A binder at this site has to cover greasy leucine, isoleucine and phenylalanine side chains while accommodating the glutamates and other polar groups among them. The target was a putative restriction endonuclease domain-containing protein from the Bacteroidota/Chlorobiota group, and the binder was a nanobody. All structures and binding outcomes here were computed, and none came from an experiment.

Target sequence: MELEFPVVLKKLEVMTDDEFFAFCQANDSLELERDKNGNIVIVSPTGSKTGLRNVTLVGELYAWNKYHEFGYVFDSSTGFKLPNGATRSPDVAWIQKDRWEAIPEEQQEKFAPLCPDFVIELRSASDDLTYLQNKMEEYRENGCQLGWLIDRKGQQVFVYRPDQPVETIATFTQTLTAEPVLPGFTFDLTLLTR

Starting nanobody: QVQLQESGGGLVQPGGSLRLSCAASGSIDGIELMGWYRQVPGKERELVATIFQSGRAFFADSARGRFTISRGNAKNTVYLQMNNLKPEDTAVYYCWSIYVDEGVFFTWGQGTQVTVSS

This is the structural model for those sequences.
């Protein structure tokens, strides 16, 4: 029987933040998150093509950020403790410099207690679209200023901004912009068609 | 390519005990967790208990304090000790596992019936 990810382990006892961090370290063959109710969430591992596309996204953002030095870029291996209690690992995250640097170093070495300012979720072949849309709403509700849900299979991008309807970009022939959150950052969607 | 085989189900009086066993075979080195779901006919399966490769175990509220989960010496067998059984514990109990074998997979056993009758 094939498993459909994510697997949510509902109605089990809830761990503290320190216990959950240690638990993730002890079970490092699994990709683990925690929802707002404290349920352990086991997410799908990344396939080779998804890894290539993730690196492309991180790389383009890193190049922009290196030039501007406005913040810090994080890849899919990074987890964040959101204000609502969830612990989530977006495929790509960016955090404004002052916000990251205000986090004590001890917390920076664990799941940092903040929601990124910018997140990208890249839908893989195994990902349910509705689940990812709900995850993007969670980021938005927890303070994220810009979110991209990139649905390559559906050839669309959903753009999440505070207090606005979700914008849908229905083609992959254009360049995304990230104003005003990431001034001057652009991403050529055709880079993800390879 | 992990196969699971349950045993130990049966009929028991309220307040009684049963010990369920689940033996894994195949690609057992990749097992990340094993545990138990149960299902009453016409309802969805519900999680009862699970134990991760790390040894950390978790229990549903309905099981906490009455059930324990443990692993055998060879790590390919999981036991569910069920004490102080109640009629509402009557269900088919399924062993389940998540394992890594050129991908991440989820598998079920065939199920074993537990009946608690007054």
């Amino acid at each position: 029987m094939e498993l459909e990810f994510p697997v949510v382990l509902k109605k089990l006892e809830v761990m503290t933040d320190d216990e959950f961090f240690a638990f993730c370290q002890a079970n490092d063959s699994l990709e683990l998150e925690r929802d707002k109710n404290g349920n352990i969430v086991i997410v799908s591992p990344t396939g080779s093509k998804t890894g290539l596309r993730n690196v492309t996204l991180v790389g383009e953002l890193y190049a922009w950020n290196k030039y501007h030095e406005f913040g810090y870029v994080f890849d899919s291996s990074t987890g964040f403790k959101l204000p609502n209690g969830a612990t989530r690992s977006p495929d790509v995250a960016w955090i404004q410099k002052d916000r990251w640097e205000a986090i004590p170093e001890e917390q920076q070495e664990k799941f940092a207690p903040l929601c990124p300012d910018f997140v990208i979720e890249l839908r893989s072949a195994s990902d349910d679209l509705t689940y990812l849309q709900n995850k993007m709403e969670e980021y938005r509700e927890n303070g994220c200023q810009l979110g991209w849900l990139i649905d390559r299979k559906g050839q669309q991008v959903f753009v999440y901004r505070p207090d606005q309807p979700v914008e849908t970009i229905a083609t992959f022939t254009q360049t995304l912009t990230a104003e005003p959150v990431l001034p001057g950052f652009t991403f050529d969607l055709t880079l993800l068609t390879r | 390519q992990v196969q699971l085989q349950e045993s130990g189900g049966g009929l028991v009086q309220p307040g009684g005990s049963l010990r369920l066993s689940c033996a894994a075979s195949g690609s057992i080195d990749g097992i990340e967790l094993m545990g138990w779901y149960r299902q009453v006919p016409g309802k969805e399966r519900e999680l009862v208990a699970t134990i991760f490769q790390s040894g950390r175990a978790f229990f549903a509220d309905s099981a906490r304090g009455r059930f324990t989960i443990s692993r055998g010496n060879a790590k390919n067998t999981v036991y569910l000790q069920m004490n102080n059984l109640k009629p509402e514990d009557t269900a088919v109990y399924y062993c389940w596992s998540i394992y890594v074998d050129e991908g991440v997979f989820f598998t079920w056993g065939q199920g074993t019936q537990v009946t608690v009758s007054s």

Numbering is sequential along each chain, not an antibody scheme. Initially, the nanobody's CDR2 lay against target L9, L12, M15 and F23, while CDR3 reached target L3, F5 and I42. Each round mutated the reference, meaning the best nanobody so far.

## Round 1: T50Q and F106Y

T50Q in CDR2 with F106Y in CDR3 was predicted to be deleterious. Position 50 traded a marginal contact with target L12 for one with L9. F106 had packed against target L3, whereas Y106 only grazed M1 and L3. Looser packing may explain the result, and the starting design remained the reference.

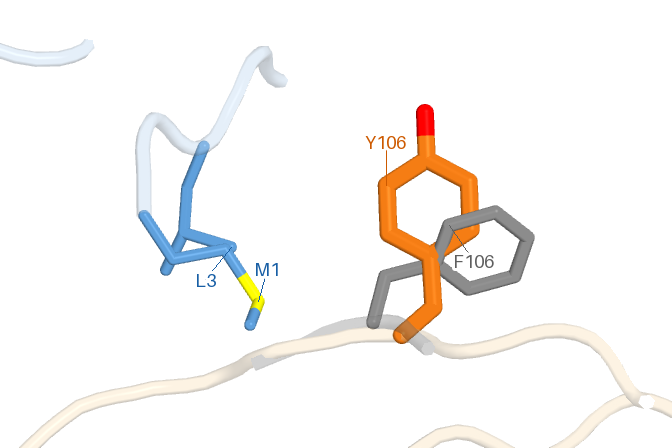
F106Y beside target M1 and L3, with the old side chain gray, the new one orange and target residues blue. Here and below, any dashes link polar atoms that lie close in one sampled model; the text counts only contacts that most of the models share.

## Round 2: E32N and F58L

Combining E32N in CDR1 and F58L in CDR2 was predicted to be neutral. N32 kept target L30 and added a hydrogen bond to S29, while the smaller L58 retained target L12, E13 and M15 but lost F23 and I40. Binder F59 gained a backbone hydrogen bond with target E13. Gains and losses may have cancelled, and neither mutation was kept.

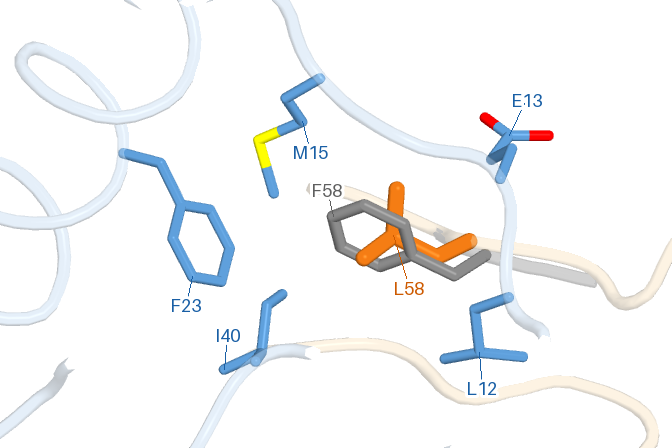
F58L with target L12, E13, M15, F23 and I40.

## Round 3: V104A and F106E

The CDR3 mutations V104A and F106E had a positive predicted effect and entered the reference. V104 had rested on target F5 and P45, whereas A104 packed on L3 and F5 and formed a backbone hydrogen bond with L3. E106 preserved the contact with target L3 and bonded backbone to backbone with M1. Less bulk plausibly let CDR3 pair with the target's N-terminal strand. Binder F59 also gained hydrogen bonds to target E13.

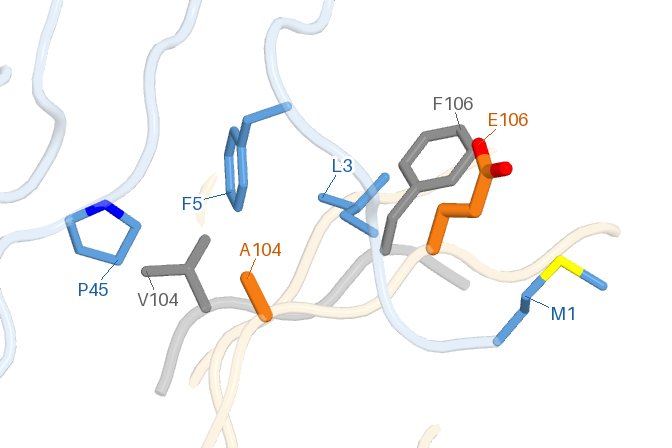
V104A and F106E with target M1, L3, F5 and P45.

## Round 4: T50P and S54T

In CDR2, T50P plus S54T was predicted to be neutral. Proline sat more firmly against target L12, while T54 kept target A26 but lost serine's hydrogen bond to N27. Better packing may have offset weaker polar contacts, and the reference stood.

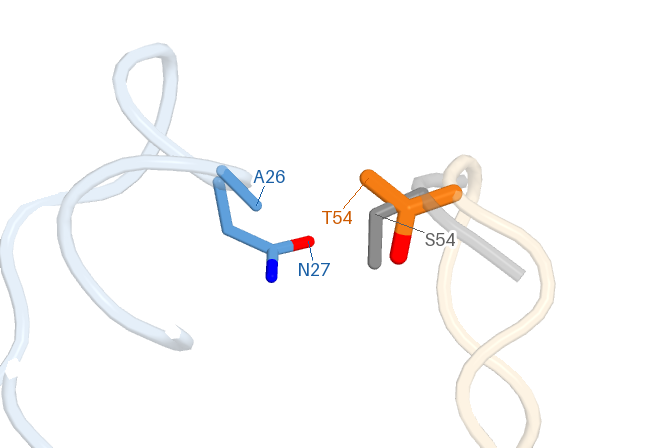
S54T near target A26 and N27.

## Round 5: F52E and F59L

For F52E and F59L, both in CDR2, the predicted effect was strongly negative. F52 had spanned target L9, F23, N27 and L30, but glutamate touched only F23, and binder S54 lost its contacts. L59 retained the backbone pairing with target E13. A carboxylate in this mostly hydrophobic patch was the likelier problem.

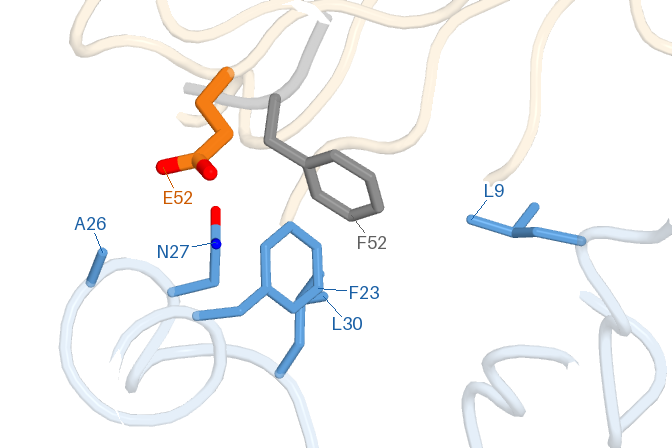
F52E among target L9, F23, A26, N27 and L30.

## Round 6: F52K and Q53N

The neighbouring mutations F52K and Q53N were predicted to be strongly deleterious. Lysine formed a salt bridge with target D28 and a hydrogen bond to the F23 backbone, but gave up L9 and L30. N53 lost glutamine's faint contacts with target N27 and S29. The new polar bonds apparently could not replace the ring's packing.

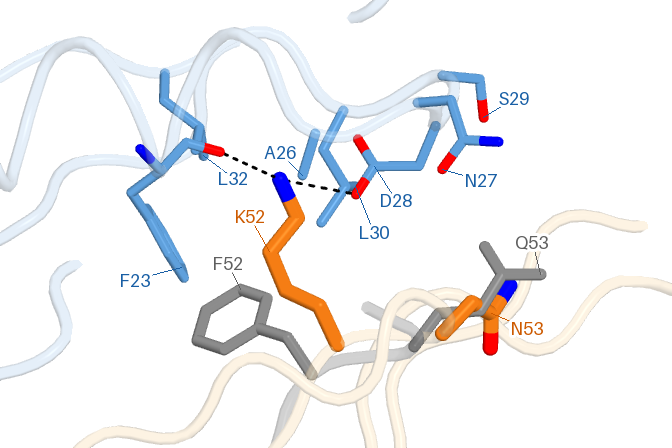
F52K and Q53N near target F23, A26, N27, D28, S29 and L30.

## Round 7: F52R, S54G, A104S and F105Y

Together, F52R, S54G, A104S and F105Y had a large negative predicted effect. Of F52's target partners, arginine retained only F23, and G54 lost A26 and N27. CDR3 changed less: S104 kept its backbone bond to target L3 but stopped packing on it, and Y105 still lay against M1 and E2. That pointed to CDR2 as the probable cause.

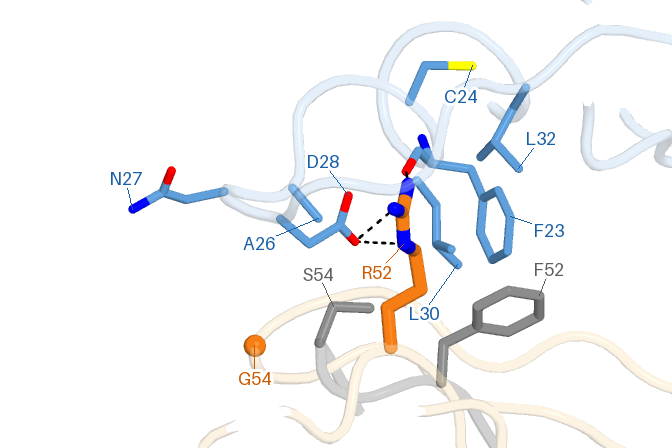
F52R and S54G near target F23, A26, N27, D28 and L30.

## Round 8: T50V and F52L

T50V with F52L was predicted to be strongly deleterious. V50 improved packing on target L12, yet L52 held only F23, and binder S54 again lost its contacts. Hydrophobicity alone seemed insufficient at 52, suggesting that the broad aromatic ring mattered. Nothing from rounds 5 to 8 was carried forward.

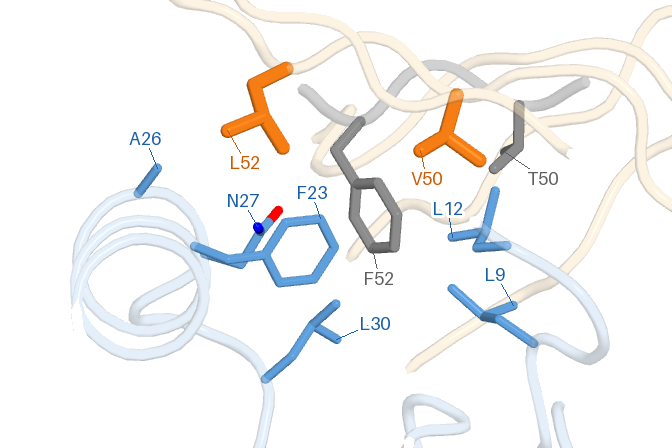
F52L and T50V with target L9, L12, F23, A26, N27 and L30.

## Round 9: A104R and E106W

The predicted effect of A104R and E106W was strongly negative. The pose shifted, with R104 forming a salt bridge to target E31 and W106 packing on target L3, F5 and P45. Backbone bonds to target M1, L3 and E13 disappeared. The bulky pair probably disrupted strand pairing, and it was discarded.

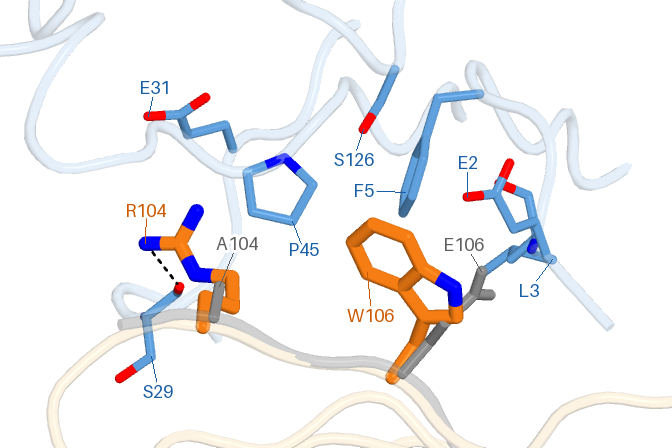
A104R and E106W near target L3, F5, S29, E31 and P45, with the old binder overlaid on the new pose.

## Round 10: E32D and G103Y

E32D and G103Y were predicted to be beneficial, giving a new reference. G103 had made no stable contact, whereas tyrosine packed against target E2 and S126. D32 kept target L30 but lost the hydrogen bond to S29. Binder L33 also gained target L9 and I42, and binder V100 gained F5. The added packing probably helped, though neither mutation was tested alone.

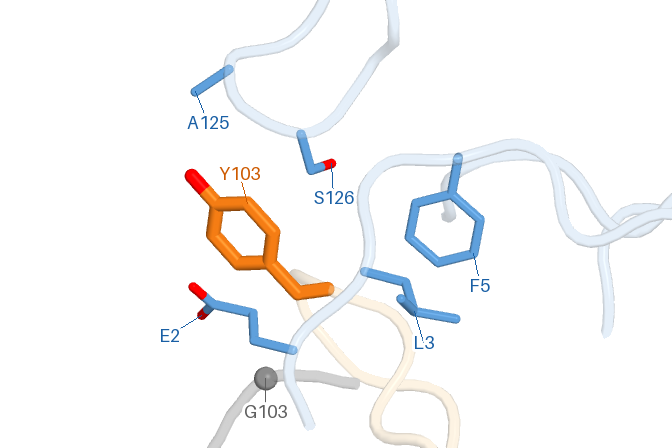
G103Y near target E2, L3, F5, A125 and S126, with the old binder overlaid on the new pose.

## Round 11: D101V and A104L

Within CDR3, D101V plus A104L was predicted to be strongly deleterious and was dropped. V101 lost aspartate's light contact with target F5 and P45. L104 kept alanine's contacts and added target L30, but binder L33 left target L9 and binder E102 lost its backbone bond to S126. Crowding was possible, although the contacts did not clearly explain so large a loss.

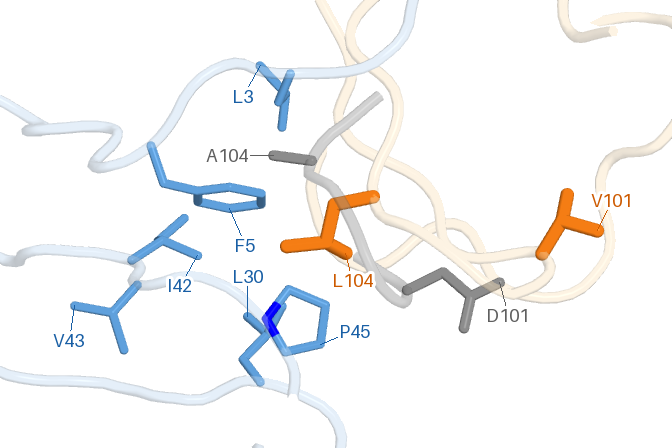
A104L and D101V near target L3, F5, L30, I42 and P45, with the old binder overlaid on the new pose.

## Round 12: S54Q, F58Y, A104T and F105R

S54Q, F58Y, A104T and F105R gave a strongly negative predicted effect and were not retained. The original residues had engaged target N27, the patch around M15 and F23, and the N-terminal strand. The mutant could not be placed reliably on the target, so its contacts offered no explanation.

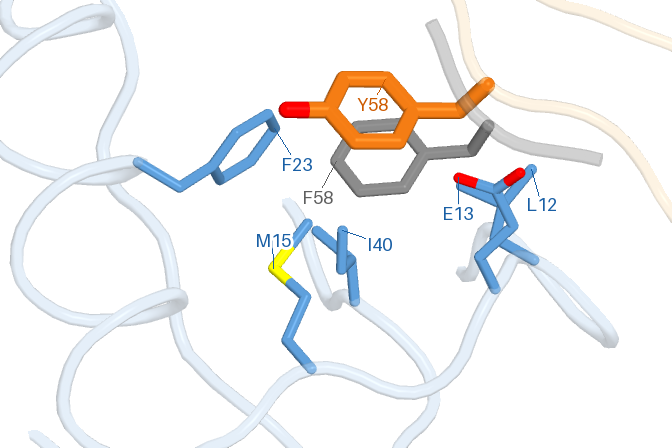
F58Y with target L12, E13, M15, F23 and I40.

## Round 13: R56S, I98L, D101G and F105I

The set R56S, I98L, D101G and F105I was predicted to be beneficial and became the reference. S56 kept arginine's contact with target F23 and added a hydrogen bond to N27. L98 packed on target V7, which isoleucine had only brushed. G101 remained peripheral, and I105 touched target E2 more lightly than phenylalanine had. Framework residue R64 regained a salt bridge with target E13. Several small improvements in fit may have added up.

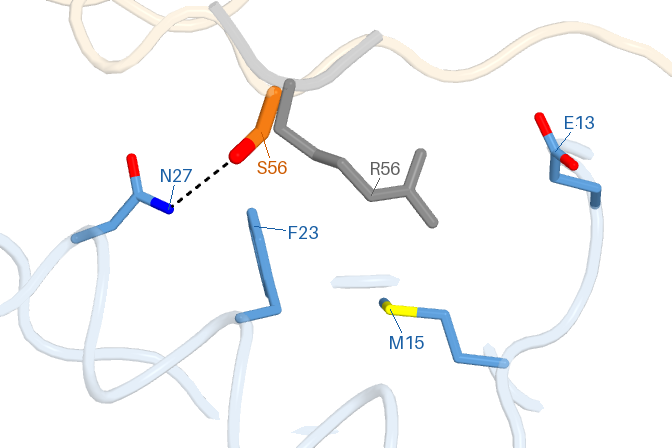
R56S near target E13, M15, F23 and N27.

## Round 14: L33F and E102R

L33F in CDR1 with E102R in CDR3 was predicted to be strongly deleterious, leaving the reference unchanged. F33 added target L30 to leucine's contacts with L9 and I42, and R102 preserved the backbone bond to target S126. Binder S56 lost its bond to target N27, but that hardly accounted for the size of the effect.

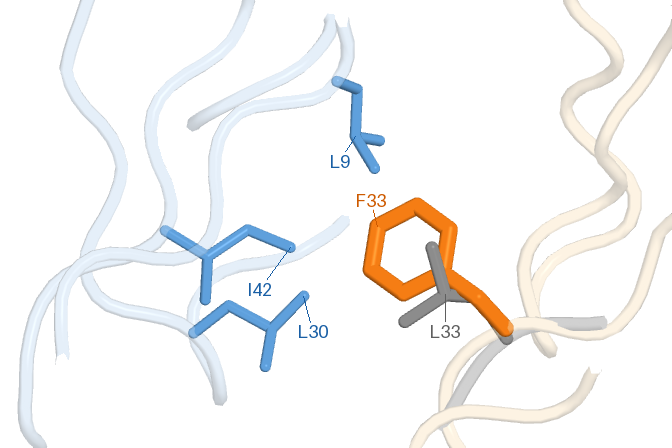
L33F among target L9, L30 and I42.

## Round 15: A57T and I105T

A57T and I105T were predicted to be neutral and were not adopted. Before and after, position 57 only skimmed target E13, and position 105 only skimmed M1 and E2. Such peripheral positions plausibly had little to gain or lose.

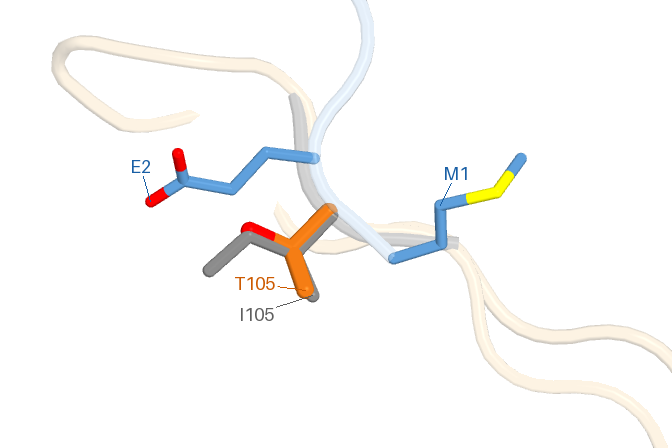
I105T beside target M1 and E2.

## Round 16: D32G, S56R, G101T and Y103Q

For D32G, S56R, G101T and Y103Q, the predicted effect was negative. G32 lost target L30, R56 exchanged the hydrogen bond to target N27 for a salt bridge with E13, and T101 remained marginal. Q103 hydrogen-bonded to target E2 but no longer reached S126. The lost packing may have outweighed the new polar contacts.

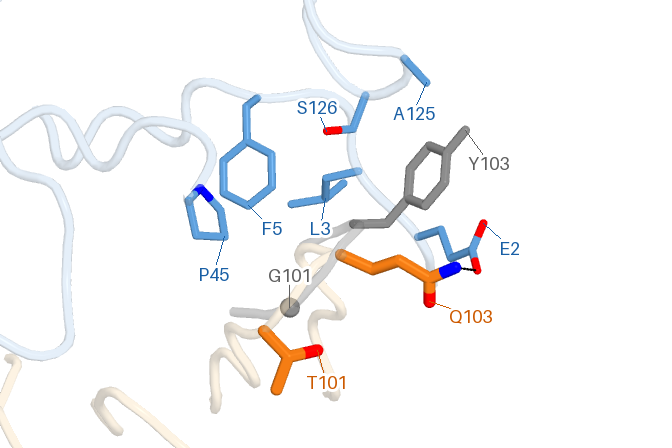
Y103Q and G101T near target E2, L3, F5, P45, A125 and S126.

## What the predictions favor

The best design overall came from round 13, carrying E32D, R56S, I98L, D101G, G103Y, V104A, F105I and F106E. It was predicted to bind far better than the start, with a confidently modelled interface.

Final nanobody: QVQLQESGGGLVQPGGSLRLSCAASGSIDGIDLMGWYRQVPGKERELVATIFQSGSAFFADSARGRFTISRGNAKNTVYLQMNNLKPEDTAVYYCWSLYVGEYAIETWGQGTQVTVSS

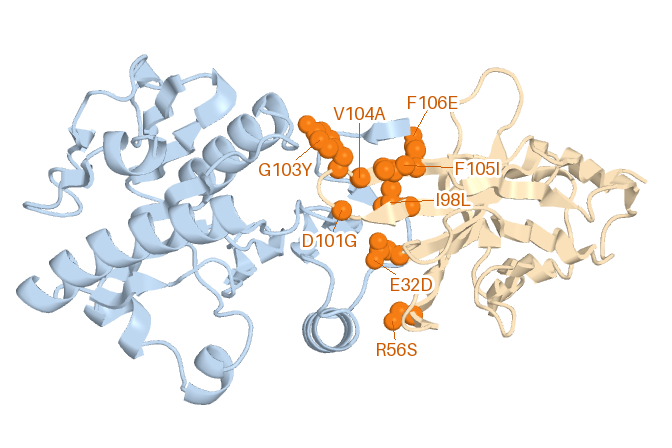
The final complex, with the target pale blue, the binder pale orange and side chains that differ from the start as orange spheres.

Because mutations came in groups, individual preferences remain inferences. The predictions favor an aromatic anchor at binder position 52, against target L9, F23 and L30. Binder F58 covered the adjoining patch, although leucine was tolerated alongside E32N. Aliphatic side chains suited binder positions 33, 47, 98 and 100, and small serines at 54 and 56 could hydrogen-bond to target N27. Binder F59 and R64 held target E13 through backbone bonds and a salt bridge, respectively.

In CDR3, the predictions favor alanine at 104 with glutamate at 106, allowing backbone pairing with target L3 and M1, and tyrosine at 103 against target E2 and S126. They argue against replacing binder F52, adding bulk at 104, or trading packing and backbone bonds for a new salt bridge.